Q: The target is a bacterial maturase: MKRRTSRQKYRASLANFRVWSKENRNLPLRLLFGKLNSKLHGYYNYYGLRFNSKSLWDFLYQVERILFKWINSRSQKKSYNWKGFKQLLEEFKVPRPRIAANF

The starting antibody Fv, numbered sequentially along each chain, is: VH: QVQLVQSGGGVVQPRRSLRLSCAASGFTFSDYDMHWVRQAPGKGLEWVAVIWYNGSEKYYADSVKGRFTVSRDNSKNTLYLQMNSLRAEDTSVYYCAREADIDDDSDTFINGLDTWGQGTLVTVSS VL: QPVLTQPPSASGSPGQRVTISCSGSSSNIGGFMVNWYQQLPGTAPKLLIYSDDDRASGVPDRFSGSKSGTSASLAISGLQSEDEAVYYCAARDYDMPPSFVFGGGTKLTVL

Backbone model:
């Protein structure tokens, strides 16, 4: 097994999230966001203490866009615009990376 | 082959309107967010607009907000930019560009505009 | 005003290594991945580097990207005359709409 760089691990994490989102898009929203939040906490804890918080905001952005796409692909369920989706993220307290500029 | 072919440019007087078209081929157009980027003569690139894969979200640079409208017809694989109330400072080459698909399941991650049209010159002069 | 700052020009002799800098802030390069575009005269931009350091399809391995803190760099080793172009960095910005912000471009001259 090849040792992966932090970039390769980032890409693998995002690819795994894509698969997860597609397969789990029909979960009840409370359960879906509970699992999402656990995944994000794990990701931030693993990478957020490495120097330079590069890519953490990009990762969150990509995760949000991927989930937005798959939630809106659900048959017979409510579609959201981006504003409505961001309200869901706030309602379910989706974690954000710690910002290095924490003043 | 992934391709974006543009049309609809020209010379137009101030305060008039023009519609640009960008025809896509070689990929599933409805999976991709699409952008407009412009370049004034001798100047750098300026982002203009984005429309998301399903048309649900549109965003604009402040310089064009309220005057330009981006749209897409996924059944015709075509992206549009409607430019109203044109000003001399809108004179530019306009490019359409495809943002890489966020749902691509390859192990490569792309965060850029991976395909560009050939550009269409719009000249606004009296 | 471009959001990302690049030197307006750079030069090098054939076979040399040249670097092009791109300076941003914590709201863009500090948290988002950088891509680089090459624009040959009279042509559309072409994606050169994505995700900070990955080469687009068909791009030779003498092109490399890197990022540290709020700055990014494009390096071109084994400089060739066909590398004469304008190079743009780009990234997302947290404080801007869901879009890309561009650097002002660096015109590379091969001597």
């Amino acid at each position: 097994m090849k040792r992966r760089t932090s970039r390769q691990k980032y890409r693998a994490s995002l690819a795994n999230f894509r698969v997860w989102s597609k397969e789990n898009r029909n979960l009840p929203l409370r359960l879906l966001f509970g699992k999402l939040n656990s995944k994000l906490h794990g990701y931030y804890n693993y990478y957020g203490l490495r120097f330079n918080s590069k890519s953490l905001w990009d990762f969150l952005y990509q995760v949000e866009r991927i989930l937005f796409k798959w939630i809106n692909s659900r048959s017979q369920k409510k579609s959201y615009n981006w504003k409505g989706f961001k309200q869901l993220l706030e309602e379910f307290k989706v974690p954000r990376p710690r910002i290095a500029a924490n003043f | 082959q992934v391709q974006l072919v543009q049309s609809g440019g020209g010379v137009v007087q101030p305060r008039r309107s023009l519609r640009l078209s960008c025809a896509a081929s070689g990929f599933t157009f409805s999976d991709y967010d699409m952008h407009w980027v412009r370049q004034a003569p001798g100047k750098g690139l300026e982002w203009v607009a984005v429309i998301w894969y399903n048309g649900s979200e549109k965003y604009y640079a402040d310089s064009v907000k309220g005057r330009f409208t981006v749209s897409r017809d996924n059944s015709k694989n075509t992206l549009y930019l409607q430019m109203n109330s044109l000003r001399a400072e809108d004179t530019s080459v306009y490019y359409c560009a495809r943002e890489a698909d966020i749902d691509d399941d390859s192990d490569t991650f792309i965060n850029g505009l991976d395909t560009w049209g050939q550009g269409t010159l719009v000249t606004v002069s009296s | 005003q471009p959001v990302l700052t690049q030197p307006p020009s750079a030069s090098g002799s054939p076979g040399q290594r040249v670097t092009i800098s791109c300076s941003g802030s914590s709201s863009n390069i500090g948290g988002f991945m950088v891509n680089w575009y090459q624009q040959l005269p009279g042509t559309a931009p072409k994606l050169l580097i994505y995700s900070d350091d990955d080469r687009a399809s068909g791009v030779p391995d003498r092109f490399s990207g890197s990022k540290s803190g709020t700055s990014a760099s494009l390096a071109i080793s084994g400089l060739q005359s066909e590398d004469e172009a304008v190079y743009y960095c780009a990234a997302r910005d947290y404080d801007m709409p869901p879009s890309f912000v561009f650097g002002g471009g660096t015109k590379l001259t091969v001597l």

A: None of these binders has been made or tested, so every structure and binding effect is a prediction.

Q: In the first round, what happens to affinity when light Phe32 is mutated to Ile?

A: Predicted affinity falls, so the starting design remains the baseline. In CDR-L1, the Phe ring rests against target Trp57, Asp58 and Tyr61. The Ile variant has no reliable pose, but a branched aliphatic side chain may suit those aromatic neighbours less well than a flat ring.

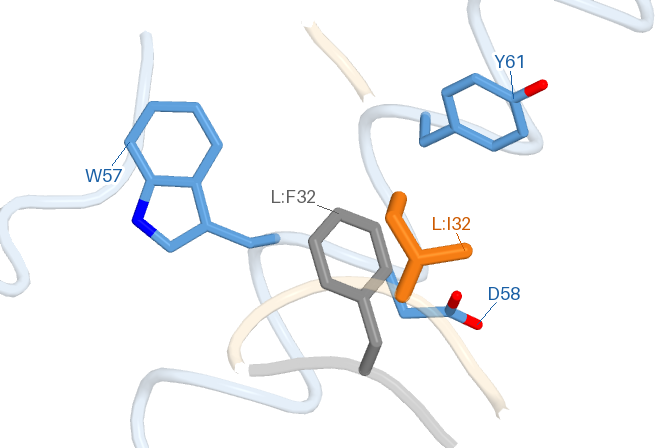
Light Phe32 to Ile, with the old side chain gray, the new one orange, and target Trp57, Asp58 and Tyr61 blue. Only one of the repeated predictions is pictured each time, with dashes for its possible hydrogen bonds; only those that persist from model to model count as bonds in the text.

Q: Is light Ser51 to Asp likely to make the binder stickier?

A: No, predicted binding is about the same, and the baseline stays. This CDR-L2 Ser only grazes target Arg7 and Arg11. Asp forms a salt bridge with Arg11, but the cost of stripping water from the charges may cancel the benefit.

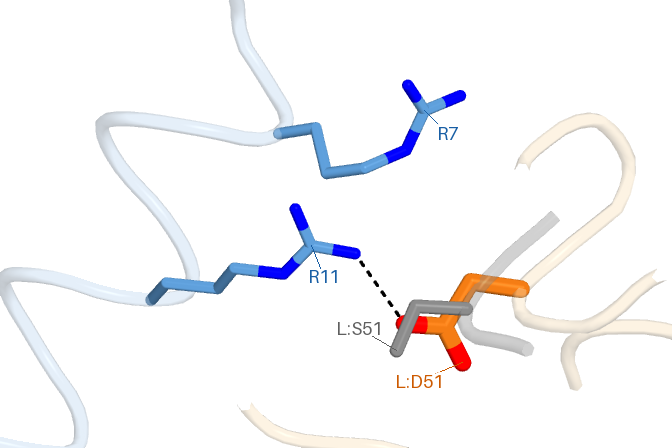
Light Ser51 to Asp beside target Arg7 and Arg11.

Q: Would light Phe32 to Leu disrupt binding?

A: Yes, modelled binding is badly disrupted. The ring that meets target Trp57, Asp58 and Tyr61 is gone, and the variant cannot be placed with confidence. Together with the Ile result, this suggests that hydrophobicity alone is not enough here.

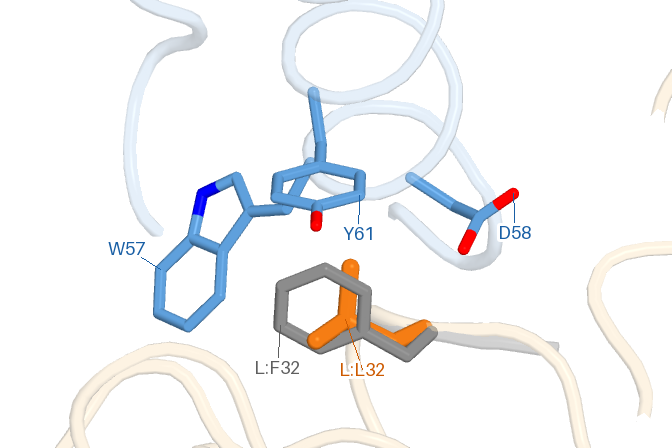
Light Phe32 to Leu, laid onto the baseline pose, with target Trp57, Asp58 and Tyr61.

Q: If a variant with heavy Tyr53 to Phe and light Ala56 to Leu were built, would it beat the baseline?

A: Probably not; it is predicted to fall far short. Heavy Tyr53, in CDR-H2, lies against target Lys69, while light Ala56, in CDR-L2, makes no consistent contact. The pair removes a hydroxyl and adds hydrophobic bulk, but yields no dependable pose, and neither mutation can be blamed alone.

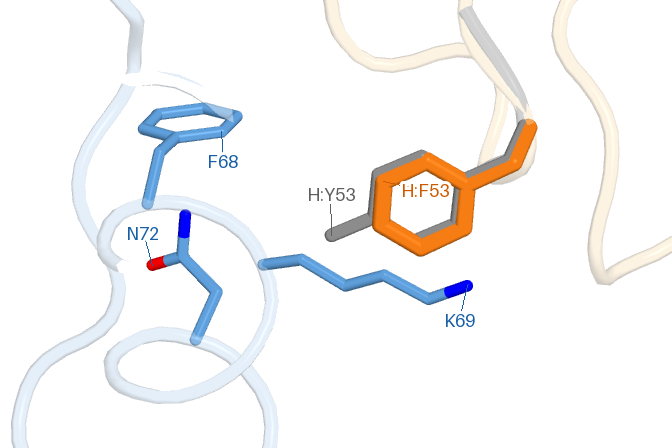
Heavy Tyr53 to Phe, laid onto the baseline pose, with target Phe68, Lys69 and Asn72.

Q: Can the light Pro98 to Ala variant out-bind the baseline?

A: Yes, it is predicted to, and it becomes the new baseline. Either residue at this CDR-L3 position only brushes target Tyr61. However, neighbouring light Pro97 now settles against that ring, while light Arg92 loses its hydrogen bond to it and heavy Ile102 loses its packing with target Arg65. Removing a rigid proline may let the loop sit more comfortably.

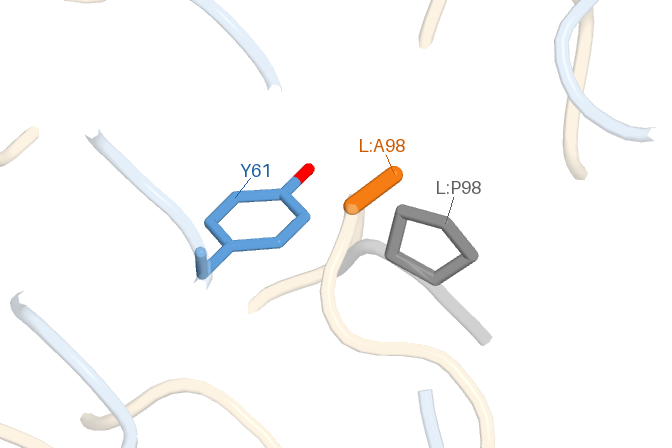
Light Pro98 to Ala near target Tyr61.

Q: What does heavy Trp52 to Glu do to affinity?

A: Computed affinity falls sharply. This CDR-H2 Trp spreads across target Arg65, Phe68 and Trp82. No trustworthy pose emerges with Glu, which could in principle pair with the Arg but probably cannot replace a broad ring in so aromatic a patch.

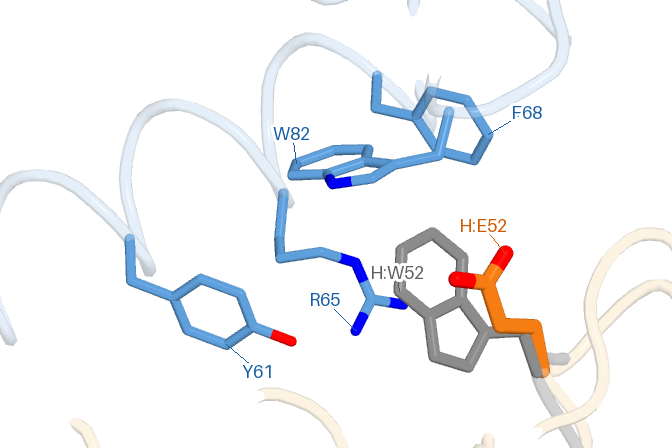
Heavy Trp52 to Glu, laid onto the baseline pose, with target Arg65, Phe68 and Trp82.

Q: Are heavy Tyr53 to Trp and light Ser26 to Tyr likely to make the binder stickier?

A: No, it is expected to be less sticky. Heavy Trp53 contacts target Phe68 and Lys69, as Tyr does in the baseline. In CDR-L1, Ser26 skims target Trp57, whereas Tyr reaches target Ala100 and Ala101. Light Met33 also gains packing with target Ser55 and a backbone hydrogen bond to target Asp58. These added contacts do not explain the decline.

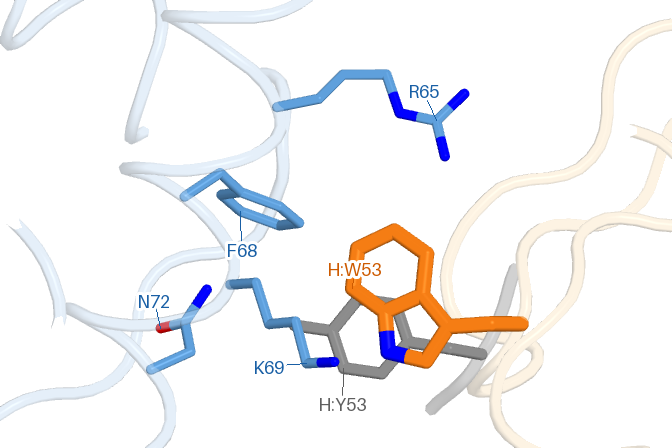
Heavy Tyr53 to Trp among target Arg65, Phe68, Lys69 and Asn72.

Q: Would heavy Asp104 to Gln with light Gly31 to Ile disrupt binding?

A: Yes, predicted binding weakens. In CDR-H3, Asp104 lightly touches target Arg18, while Gln finds no steady partner. Light Gly31, in CDR-L1, grazes target Lys54, Trp57 and Asp58; Ile presses on target Trp57 and Phe103, and light Tyr94 also reaches that Phe. Losing either the negative charge or glycine's backbone freedom might outweigh the new packing.

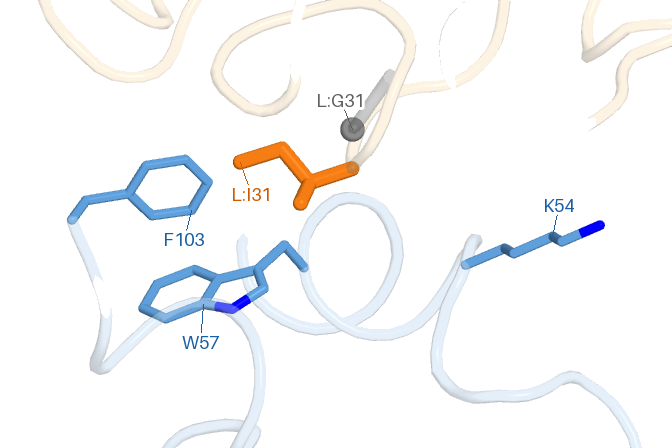
Light Gly31 to Ile with target Lys54, Trp57 and Phe103.

Q: Assuming heavy Glu57 to Asp and heavy Ile102 to Arg were built in together, would that beat the baseline?

A: Most likely, yes; predicted binding improves, and both mutations carry forward. In CDR-H2, the shorter Asp keeps Glu's packing with target Trp82 and the hydrogen bond to its backbone, and adds contact with target Asn81. In CDR-H3, Arg retains Ile's contact with target Ile66, hydrogen-bonds to target Gln62 and lies along target Arg65 despite their like charges. Heavy Phe109 loses its contact with that Gln. Arg's long stem and polar tip may suit this mixed surface, but the credit cannot be divided between the mutations.

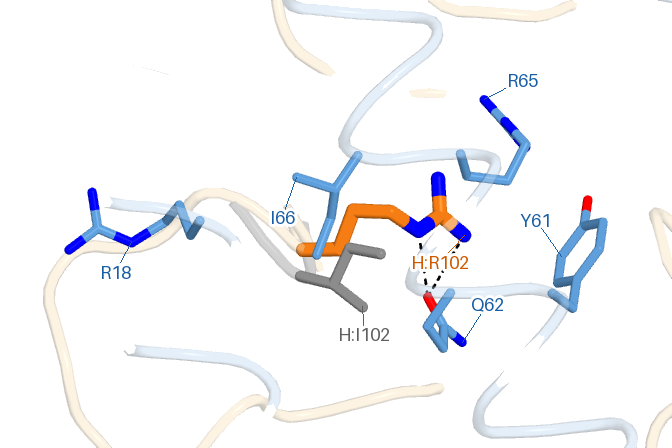
Heavy Ile102 to Arg with target Gln62, Arg65 and Ile66.

Q: Can a variant with heavy Asp103 to Lys and light Pro97 to Arg out-bind this baseline?

A: No, it falls far short in the predictions. Heavy Asp103, in CDR-H3, nestles among target Arg18, Lys69 and Trp70, with a salt bridge to the Lys and a hydrogen bond to the Trp. Light Pro97 rests on target Tyr61. The variant's pose is uncertain, but charge repulsion and lost proline packing are both plausible causes.

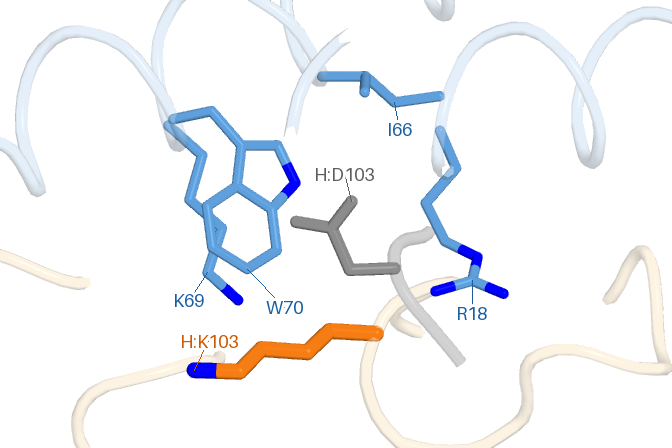
Heavy Asp103 to Lys, laid onto the baseline pose, with target Arg18, Lys69 and Trp70.

Q: What happens to affinity with heavy Tyr53 to Phe and light Phe32 to Val?

A: Predicted affinity drops steeply. In the baseline, heavy Tyr53 meets target Phe68 and Lys69, and light Phe32 meets target Trp57 and Asp58. The variant has no reliable pose. The loss fits the earlier aliphatic replacements at light 32, though the missing heavy-chain hydroxyl could also matter.

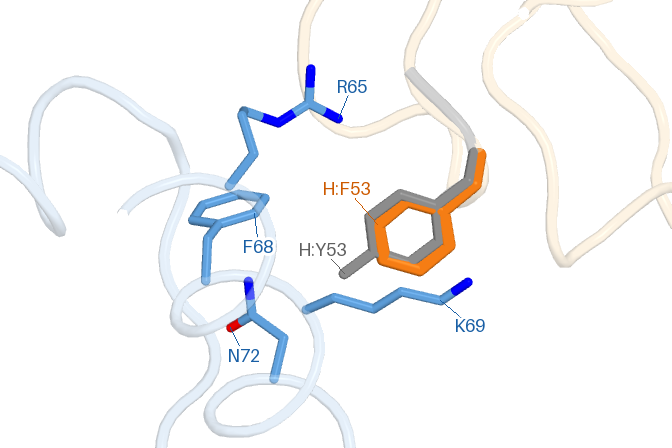
Heavy Tyr53 to Phe, laid onto the baseline pose, with target Arg65, Phe68, Lys69 and Asn72.

Q: Are heavy Asn111 to Lys and light Gly30 to Asp likely to make it stickier?

A: No, it is computed to be far less sticky. Heavy Asn111, in CDR-H3, just brushes target Asp58, as light Gly30, in CDR-L1, does target Lys54. The new charges look complementary, yet neither makes a lasting contact. The pose shifts, and packing is lost between heavy Arg102 and target Ile66, and between heavy Asp103 and target Arg18.

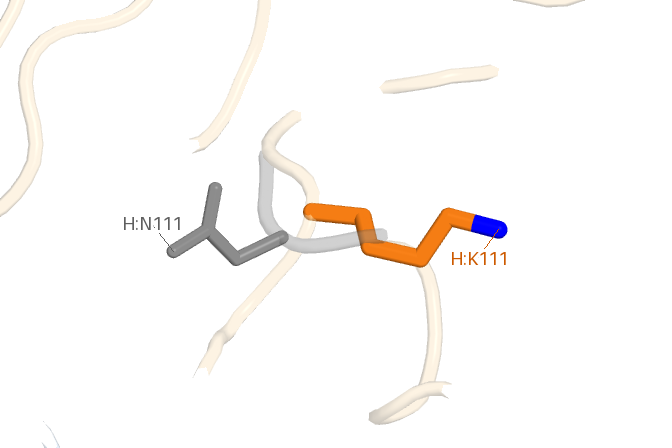
Heavy Asn111 to Lys, with the old binder laid onto the new pose and no target residue close enough to draw.

Q: Would heavy Tyr53 to Pro plus heavy Asp107 to Tyr disrupt binding?

A: Yes, severe disruption is predicted. Pro removes the aromatic ring lying against target Phe68 and Lys69 and may distort CDR-H2. In CDR-H3, Tyr replaces a small acid that skims target Arg11 and Ala15. Without a dependable pose or separate variants, the cause stays open.

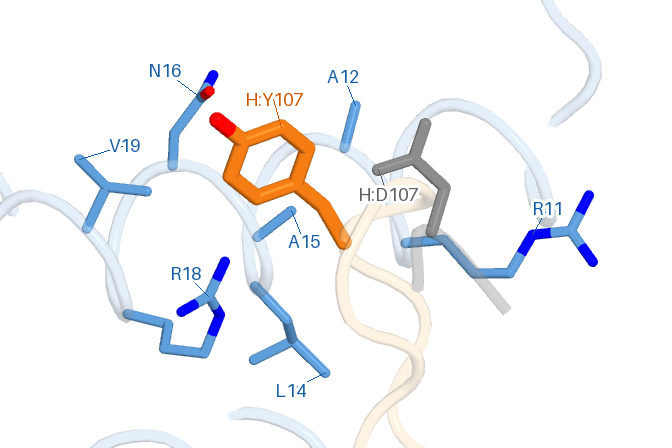
Heavy Asp107 to Tyr, laid onto the baseline pose, near target Arg11, Ala15 and Arg18.

Q: If heavy Trp52 to Phe and heavy Phe109 to Asp were combined, would the variant beat the baseline?

A: Probably not; they are predicted to be about even, so neither mutation is kept. Heavy Phe52 preserves Trp's contacts with target Arg65, Phe68 and Trp82. In CDR-H3, Phe109 covers target Arg11, Leu14 and Ala15, whereas Asp scarcely reaches Arg11. Heavy Asp103 loses its packing with target Arg18 and its salt bridge to target Lys69, and heavy Asp104 loses its backbone hydrogen bond to that Arg. Either these losses cost little or something offsets them.

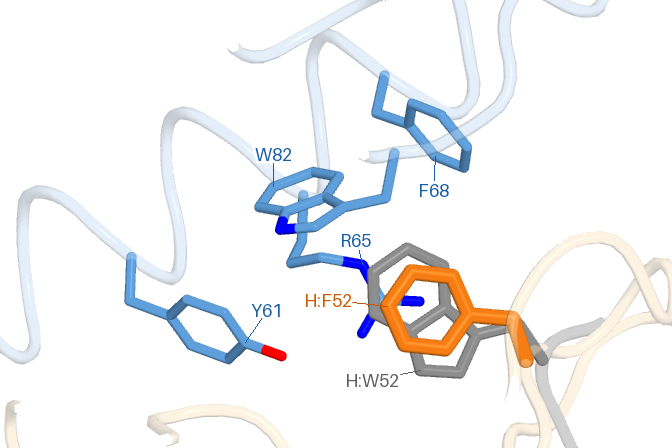
Heavy Trp52 to Phe with target Tyr61, Arg65, Phe68 and Trp82.

Q: Can heavy Trp52 to Phe paired with heavy Asn54 to Arg out-bind the baseline?

A: Yes, by prediction it can, and both join the baseline. Heavy Phe52 keeps contact with target Arg65 and Trp82 but not Phe68. Also in CDR-H2, Asn54 only grazes target Phe68 and Asn72, whereas the longer Arg lies against Asn72 and hydrogen-bonds to the backbone of target Tyr80. Heavy Tyr59 gains packing with target Trp82, and heavy Phe109 with target Tyr10 and Gln62. Arg's reach is a plausible contributor, although neither mutation is tried alone.

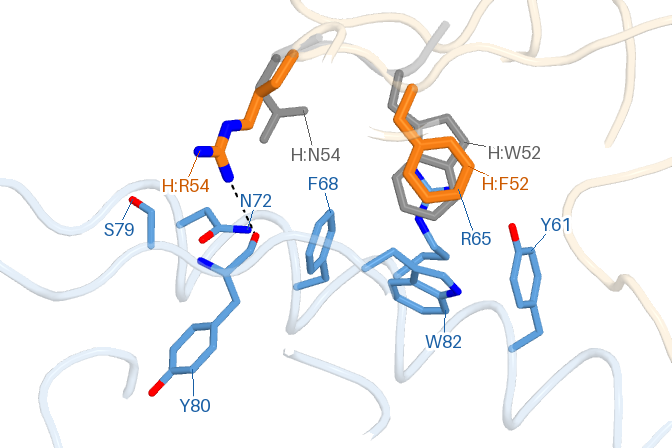
Heavy Trp52 to Phe and Asn54 to Arg with target Arg65, Phe68, Asn72, Tyr80 and Trp82.

Q: How does affinity respond to heavy Asp33 to Ser with heavy Ser56 to Gly?

A: Modelled affinity falls a long way. Heavy Asp33, in CDR-H1, forms a salt bridge with target Arg65, which Ser hardly touches. Heavy position 56, in CDR-H2, has no steady contact either way. Heavy Glu99 picks up a bridge to that Arg, heavy Arg102 no longer sits close to its charge, and heavy Asp57 bonds to the backbone of target Lys83. However, the hydrogen bonds from heavy Arg54 to target Tyr80 and heavy Arg102 to target Gln62 disappear. The original bridge may be hard to replace, or Gly may loosen its loop.

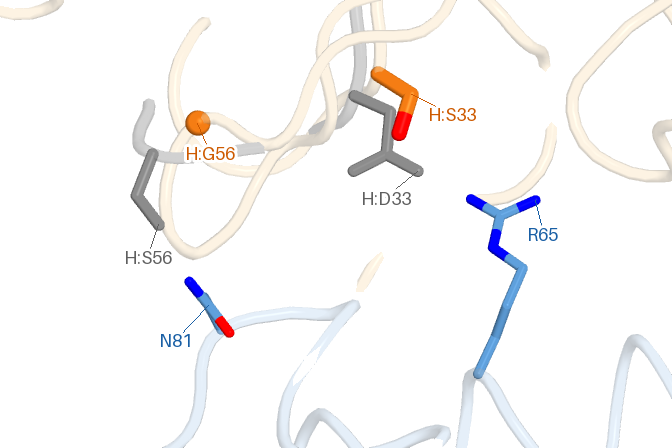
Heavy Asp33 to Ser and Ser56 to Gly with target Arg65 and Asn81.

Q: Is light Phe32 to Tyr likely to make the binder stickier?

A: No, predicted binding is essentially unchanged, and Phe stays. Both rings rest on target Trp57 and Asp58, which suggests that the aromatic face matters and the hydroxyl adds little.

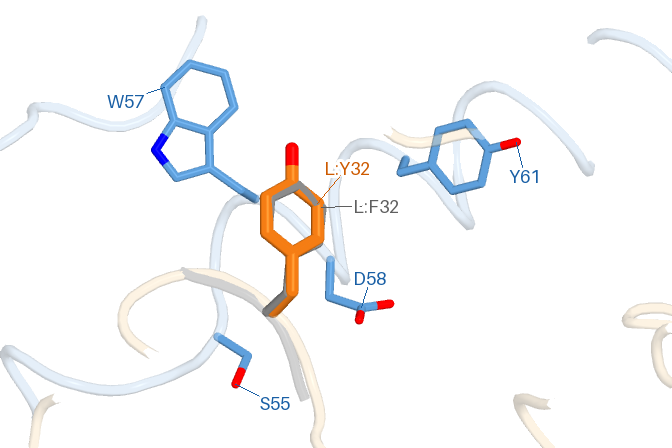
Light Phe32 to Tyr with target Ser55, Trp57, Asp58 and Tyr61.

Q: Which design is best overall?

A: The one carrying light Pro98 to Ala together with heavy Trp52 to Phe, Asn54 to Arg, Glu57 to Asp and Ile102 to Arg. It has a confidently modelled interface and is predicted to bind far better than the start: VH: QVQLVQSGGGVVQPRRSLRLSCAASGFTFSDYDMHWVRQAPGKGLEWVAVIFYRGSDKYYADSVKGRFTVSRDNSKNTLYLQMNSLRAEDTSVYYCAREADRDDDSDTFINGLDTWGQGTLVTVSS VL: QPVLTQPPSASGSPGQRVTISCSGSSSNIGGFMVNWYQQLPGTAPKLLIYSDDDRASGVPDRFSGSKSGTSASLAISGLQSEDEAVYYCAARDYDMPASFVFGGGTKLTVL

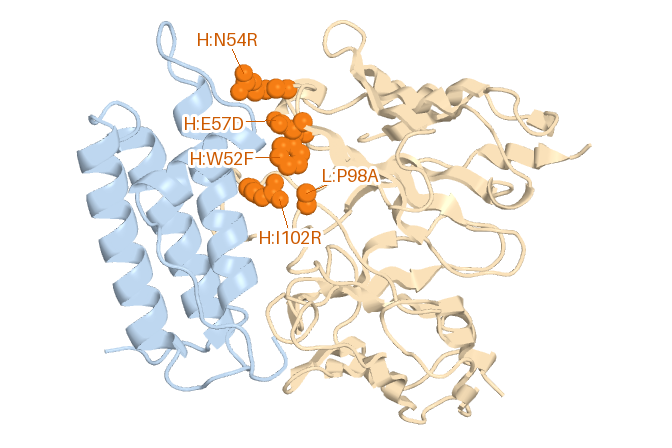
The final complex, with the target pale blue, the binder pale orange and the side chains that differ from the start as orange spheres.

Q: What does this target want from a binder?

A: The predictions favor rings against its aromatic patches: Phe or Tyr at light 32 beside target Trp57, and Phe or Trp at heavy 52 beside target Arg65 and Trp82. They also favor keeping heavy Tyr53, although its replacements all come with a second mutation. Near target Tyr61, they prefer light Ala98 next to a retained Pro97.

On the evidence of paired mutations, they favor acids at heavy 33 and 103, facing target Arg65 and Lys69, and Asp at heavy 57 against the backbone of target Trp82. Long hydrogen-bond donors, Arg at heavy 54 and 102, appear to suit the reach to target Tyr80 and Gln62.

They argue against aliphatic residues at light 32 and Glu at heavy 52, and against assuming that extra bulk or an opposite charge at the fringe of the interface will help.